User: The target is the glycine cleavage system H protein from Actinomycetota.

Target sequence: METWAGCALPTDRFYDLVADVWVKIEDSVARVGMTDVAQTRMGRLVQLSWKSPGRRVERGRPLAVLESAKWVGPMISPLTGVIRENNRVSFDADVAVANRDPYELGWFYVIEYSGDAELSELVSGDAAVEYYRELIDREGIQCFRCAE

Starting minibinder: NSGYRFRTPMGRALERIMRKMLRTLRSEELLQEFVENSPVFRAFRDRRNRERGEDGSDRELAKEFFILLLEDIREDYPEEEEDVNYVIDEIRAA

The two are predicted to dock like this:
Amino acid sequence: METWAGCALPTDRFYDLVADVWVKIEDSVARVGMTDVAQTRMGRLVQLSWKSPGRRVERGRPLAVLESAKWVGPMISPLTGVIRENNRVSFDADVAVANRDPYELGWFYVIEYSGDAELSELVSGDAAVEYYRELIDREGIQCFRCAE
Amino acid sequence: NSGYRFRTPMGRALERIMRKMLRTLRSEELLQEFVENSPVFRAFRDRRNRERGEDGSDRELAKEFFILLLEDIREDYPEEEEDVNYVIDEIRAA
């Protein structure tokens, strides 16, 4: 996968630039996770909470409370809908899964989103890549993979 | 020592979270790092300042932000309500 300062920035999905999450549309559902930039800036994750399948969520509200060594913050939902699946099992098996593979194995949720209206709030992969490359250069961000 | 005890696995995780939140609120350096490294918090701050027509301090806004996260946990884990409420009270008092 192509990188910019070590940060992977795939163009095959949408991004919520404020929440710093990616959104991949798969038929009528959305798979979501944290960007490589987001997981790098937070540091090594320890997950505190997960929302269960069947829970209704709203765009802009927390999907998870994420803990790192020195602080805690939310993963924010990019879409309103119902949680169909969470990836808790993968994070329980490997807390670093989002660092190792933020865009394939390191997903957080599958959301059955409520219609297409909120998709207009997301940024296409090509435009998002342009934004993130500028951000990475301006802030001196370097992404890396944690040792095993 | 407060005398309060966290007894369940979730309660002990809440204690760990509380300590990190309090550490952030009590250190100007750590608060600044939190603000710089959390675009989500900055968006929350900008929205609150806009709604209120005035700029709140980052420390007080961070307290509000943390309390919203704790309230979200309480909604998902009602059986842990006592522990969550204890943490919320500690954050408010910081």

Expert: All structures and binding effects described here come from computation rather than measurement.

User: What does D76Q do in the binder's helix 4?

Expert: Predicted binding is essentially unchanged, so the starting design remains the baseline. Asp76 forms salt bridges with the target's Lys51 and Arg55. Neutral Gln76 instead hydrogen-bonds to Lys51, and added packing by binder Leu69 may offset the lost charge pairing.

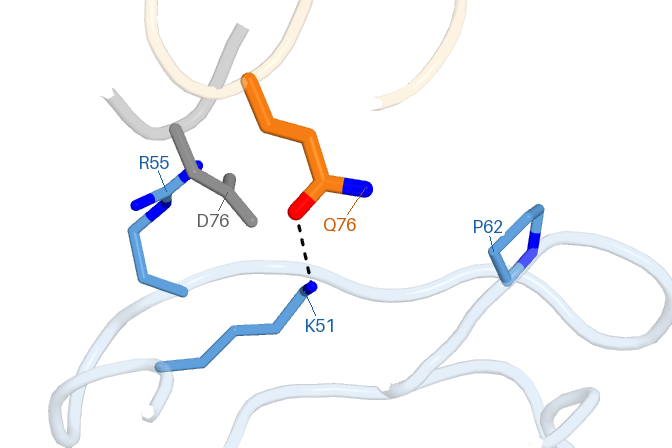
D76Q beside Lys51, Arg55 and Pro62, with the old side chain gray, the new one orange and target residues blue. In every panel, a dashed line is a polar contact in that particular model; the text counts only contacts that most of the models share.

User: What about D72S with E75Q, in the same helix?

Expert: The design outperforms in silico and becomes the baseline. Ser72 keeps the aspartate's contact with target Pro62 but loses its salt bridge to Lys51, while position 75 stays peripheral. These contacts do not explain the gain, and neither substitution can take sole credit.

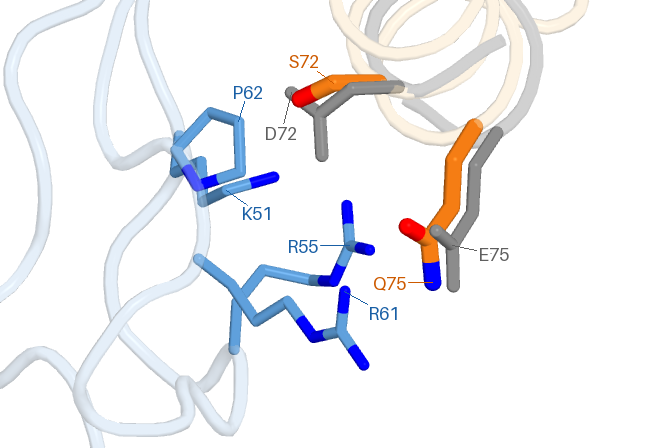
D72S and E75Q near the target's Lys51, Arg55, Arg61 and Pro62.

User: And A43D in helix 3?

Expert: Predicted binding is improved, and Asp43 is carried forward. Ala43 only grazes the target's Val18, whereas the longer aspartate rests against it. The closer fit may help, though it does not explain why a charged group would suit this spot.

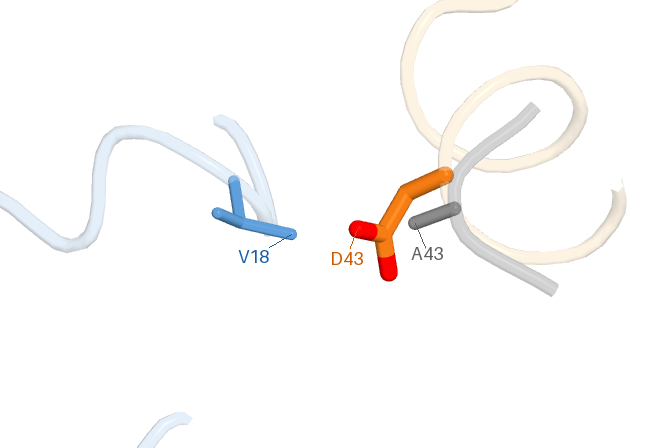
A43D beside the target's Val18.

User: How does D43Y fare with Y77V, in the loop after helix 4?

Expert: The pair is predicted to be deleterious and is dropped. Tyr43 still meets target Val18. Tyr77 lies against the target's Ser49 and hydrogen-bonds to the Trp50 backbone, whereas Val77 hardly reaches Ser49 and loses that bond. Either substitution could contribute.

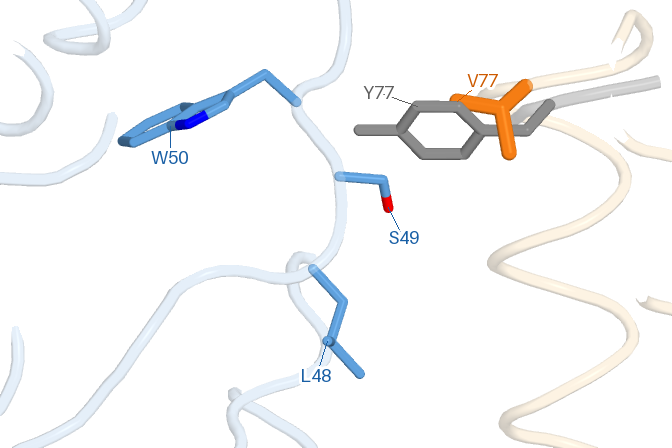
Y77V with the target's Leu48, Ser49 and Trp50.

User: What happens with A13K and R16K in helix 1?

Expert: Predicted binding is sharply reduced, so the baseline stands. Lys13 loses alanine's contact with target Gln47, and Lys16 loses arginine's packing and salt bridge with target Glu67. Positive charge alone seems insufficient to hold that pairing, although the two effects cannot be separated.

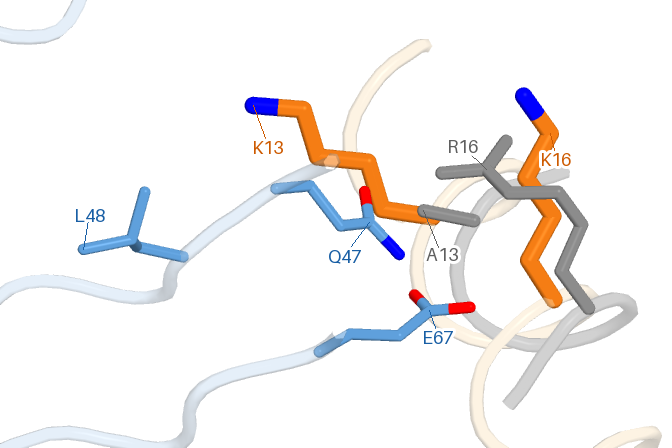
A13K and R16K near the target's Gln47, Leu48 and Glu67.

User: What about Y77T alone?

Expert: It underperforms by a wide margin in silico and is discarded. Thr77 makes no lasting target contact, and the salt bridge from binder Asp76 to target Lys51 also disappears. Threonine has a hydroxyl but probably lacks tyrosine's reach toward the target's Ser49 and Trp50.

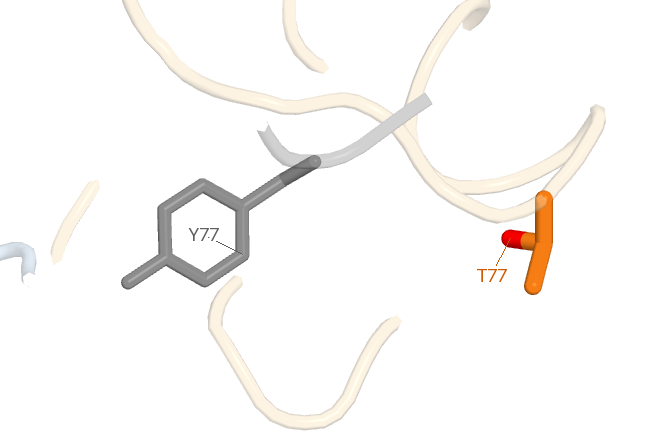
Y77T, with the old binder superimposed on the new pose.

User: How does I17L in helix 1 compare?

Expert: It is predicted to be strongly deleterious, so Ile17 stays. Isoleucine contacts the target's Glu67 and Val72, while leucine keeps only Val72. Binder Ala13, Arg16 and Lys20 also lose packing, suggesting that side-chain branching affects how this helix sits.

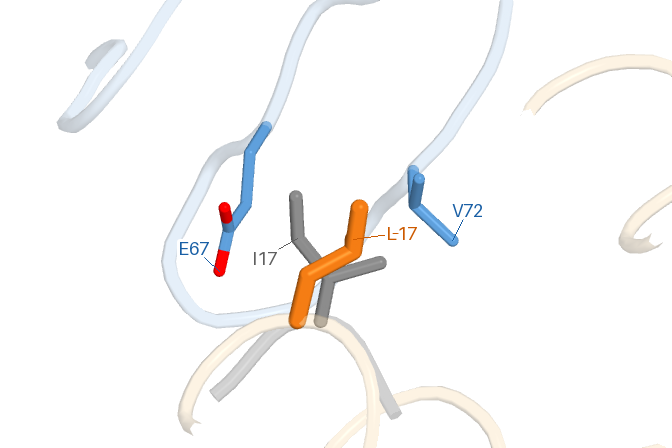
I17L beside the target's Glu67 and Val72.

User: And R16M together with L69I in helix 4?

Expert: Predicted binding is greatly reduced, and neither is kept. Uncharged Met16 cannot form arginine's salt bridge with target Glu67, while Ile69 retains leucine's contacts with target Val65, Gly73 and Pro74. The lost bridge is a plausible cause, but this design does not isolate it.

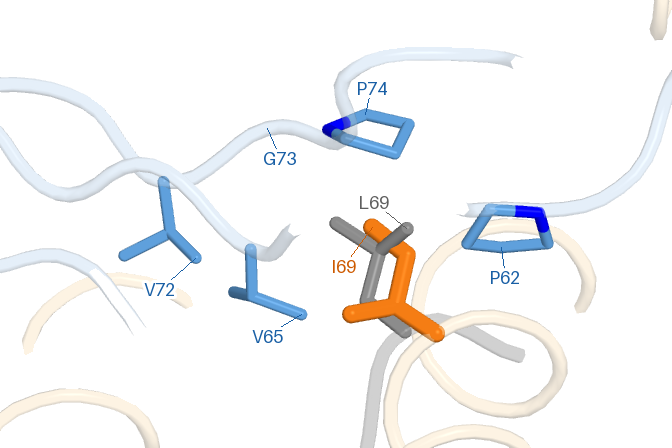
L69I among the target's Pro62, Val65, Val72, Gly73 and Pro74.

User: What of R23V in helix 1 with L30F in helix 2?

Expert: In silico, this design falls far below the baseline and is set aside. Arg23 skims the target's Ala69 and Lys70, whereas Val23 has no stable contact. Phe30, like leucine, only brushes target Lys70 and Trp71. Such small differences leave the large drop unexplained.

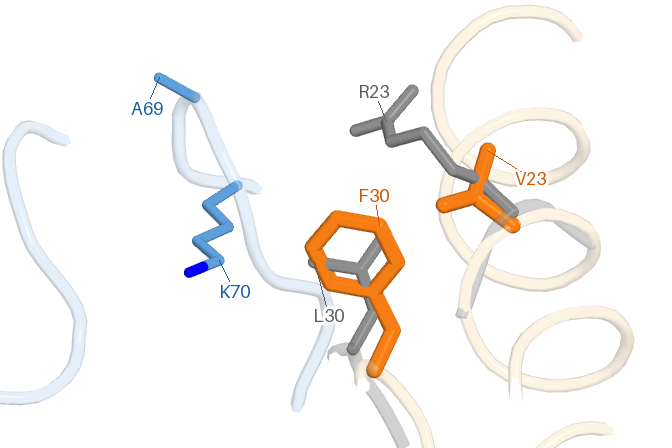
R23V and L30F near the target's Ala69 and Lys70.

User: What does Y77S do?

Expert: Predicted binding is reduced, so Tyr77 remains. Serine loses both the packing against target Ser49 and the bond to the Trp50 backbone. As with threonine, a hydroxyl on a short side chain appears unable to replace one on an aromatic ring.

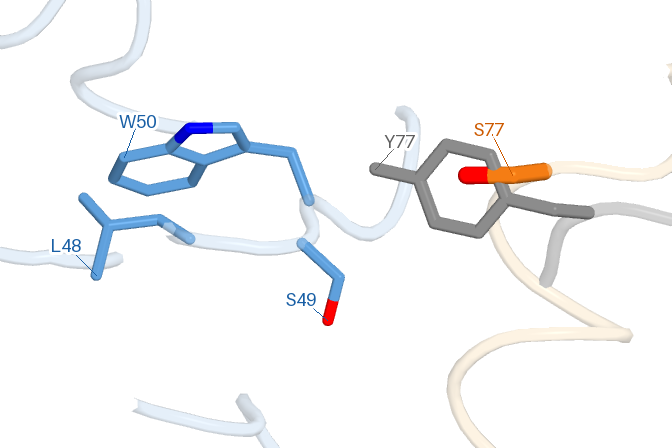
Y77S with the target's Leu48, Ser49 and Trp50.

User: And S72A?

Expert: The design underperforms in silico, leaving Ser72 in place. Both residues contact target Pro62, though binder Lys20 loses contact with target Lys70. Serine's small polar group may suit the area near target Lys51, but the contacts do not establish that.

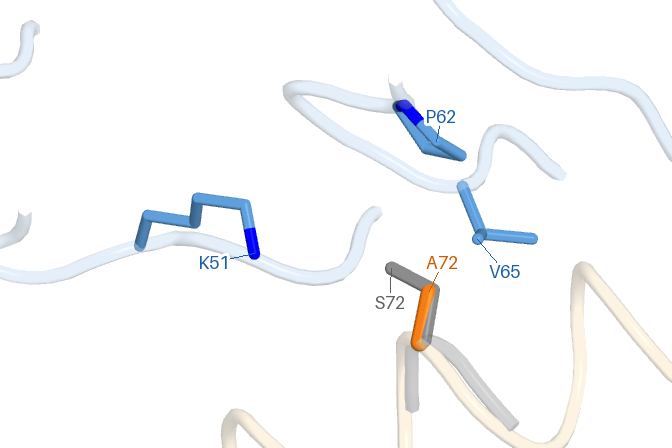
S72A near the target's Lys51, Pro62 and Val65.

User: How does D43W fare?

Expert: It is predicted to be deleterious and is not retained. Tryptophan lies against target Val18 just as aspartate does, so its large ring gains no new partner.

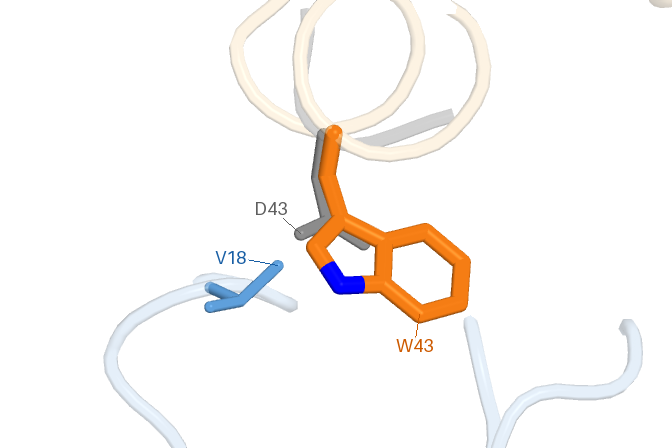
D43W beside the target's Val18.

User: What about D43T?

Expert: Predicted binding is reduced here too, and Asp43 stays. Threonine preserves the contact with target Val18, while binder Glu33 loses its salt bridge to target Lys70. Since aspartate, threonine and tryptophan all reach Val18, that contact alone cannot explain the preference.

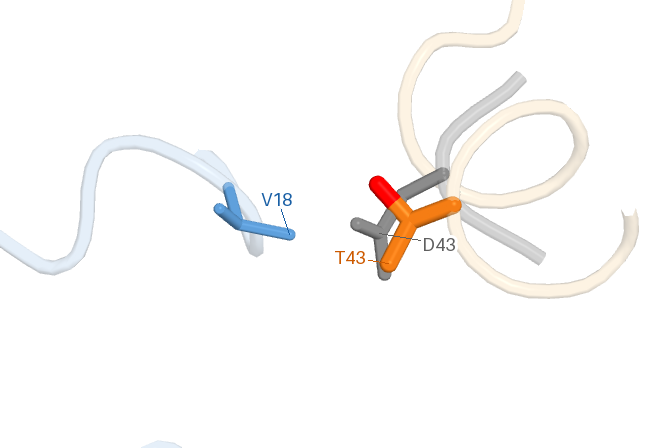
D43T next to the target's Val18.

User: What does M10A do in helix 1?

Expert: It is predicted to be neutral, and the baseline is kept. Met10 only brushes target Gln47, and Ala10 makes no persistent contact, so the methionine probably contributes little to the interface.

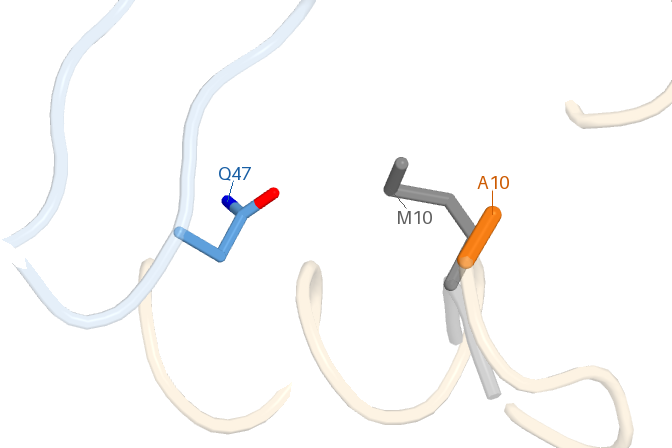
M10A near the target's Gln47.

User: And S38F, in the loop between helices 2 and 3?

Expert: This design outperforms in silico and becomes the baseline. Ser38 has no regular partner, whereas Phe38 settles against the target's Met42 and Trp71. Its ring probably helps by covering these nonpolar side chains. Binder Asn37 also gains a backbone hydrogen bond with target Arg41, and binder Leu68 meets target Pro62.

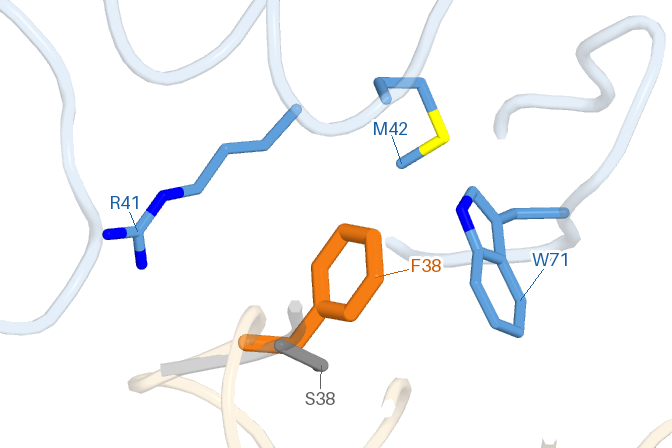
S38F with the target's Arg41, Met42 and Trp71.

User: How does F38I compare?

Expert: Predicted binding is reduced, so Phe38 is retained. Isoleucine keeps the contact with target Trp71 but loses Met42, and the new contacts of binder Asn37 and Leu68 disappear. The site seems to reward phenylalanine's reach and shape beyond simple hydrophobicity.

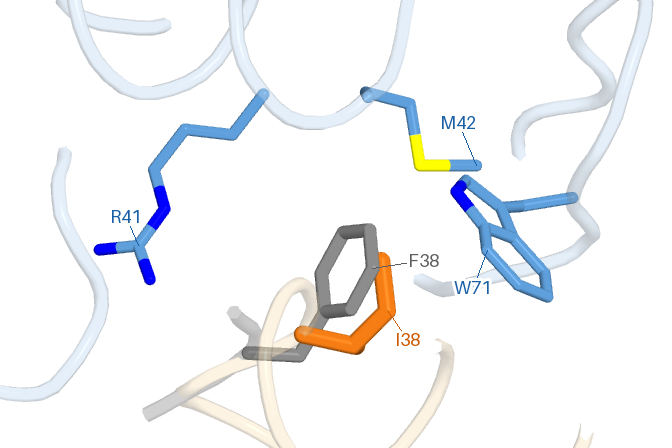
F38I with the target's Arg41, Met42 and Trp71.

User: What happens with L69K?

Expert: The substitution is predicted to be highly deleterious and is rejected. Leu69 covers the target's Val65, Gly73 and Pro74, a nonpolar patch where burying a charge would likely be costly. The lysine design has no reliably modelled binding position, so its contacts are unknown.

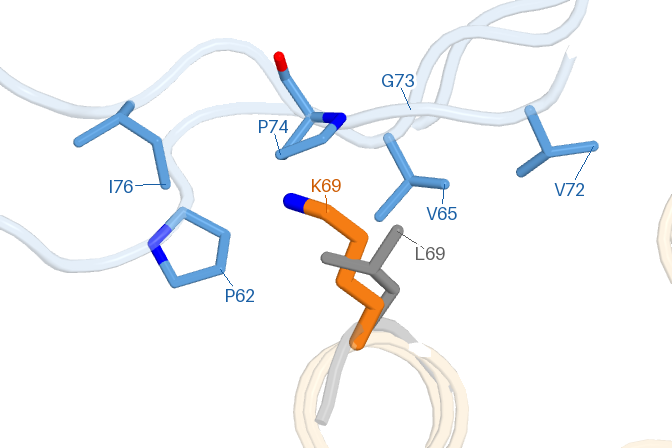
L69K superimposed on the earlier design's pose, near the target's Val65, Gly73 and Pro74.

User: And N37E in helix 2?

Expert: Predicted binding is about unchanged, so Asn37 stays. Glu37 keeps the backbone hydrogen bond with target Arg41 and adds a salt bridge to it. The cost of drawing those charges away from water may cancel their attraction.

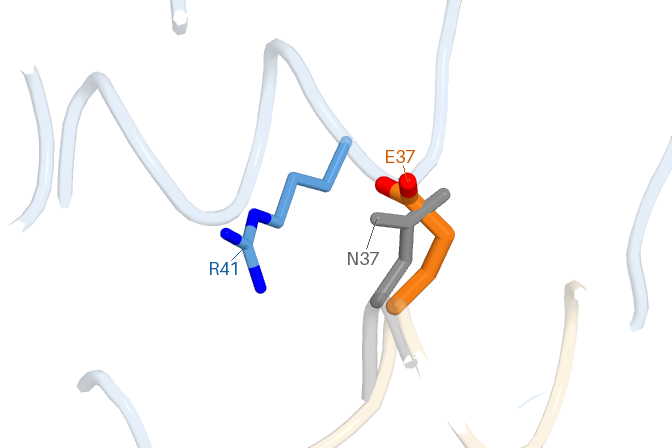
N37E beside the target's Arg41.

User: Which design is best overall?

Expert: The one carrying A43D, S38F, D72S and E75Q. It far outperforms the starting design in silico, and its interface is confidently predicted.

Its sequence: NSGYRFRTPMGRALERIMRKMLRTLRSEELLQEFVENFPVFRDFRDRRNRERGEDGSDRELAKEFFILLLESIRQDYPEEEEDVNYVIDEIRAA

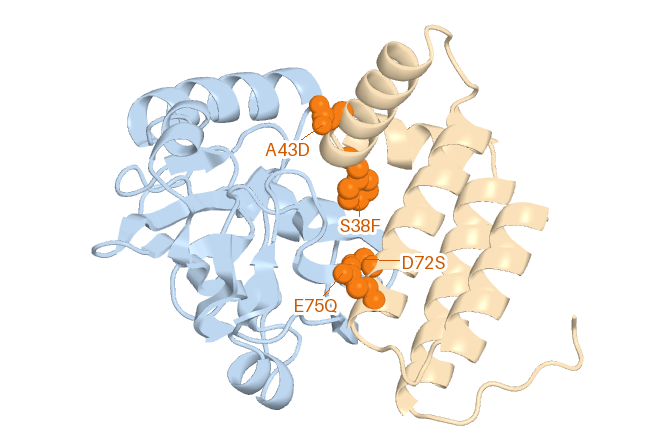
The whole complex, with the target pale blue, the binder pale orange and side chains that differ from the start as orange spheres.

User: What does this target want from a binder?

Expert: The predictions favor closely fitted nonpolar side chains: Leu69 on the target's Val65, Gly73 and Pro74, Ile17 on its Val72 and Glu67, and Phe38 across its Met42 and Trp71. They also favor Tyr77, long enough to hydrogen-bond to the target's Trp50 backbone. Arg16, paired with target Glu67, looks worth keeping, though it is only ever replaced alongside another residue. Aspartate is preferred at binder position 43 and serine at 72, for less clear reasons, while positions 10, 37 and 76 tolerate the substitutions tried.

The predictions argue against lysine at 69, short side chains at 77, and tryptophan or threonine at 43. They also caution against treating hydrophobic residues as interchangeable at 17 or 38, or assuming that an extra salt bridge will help.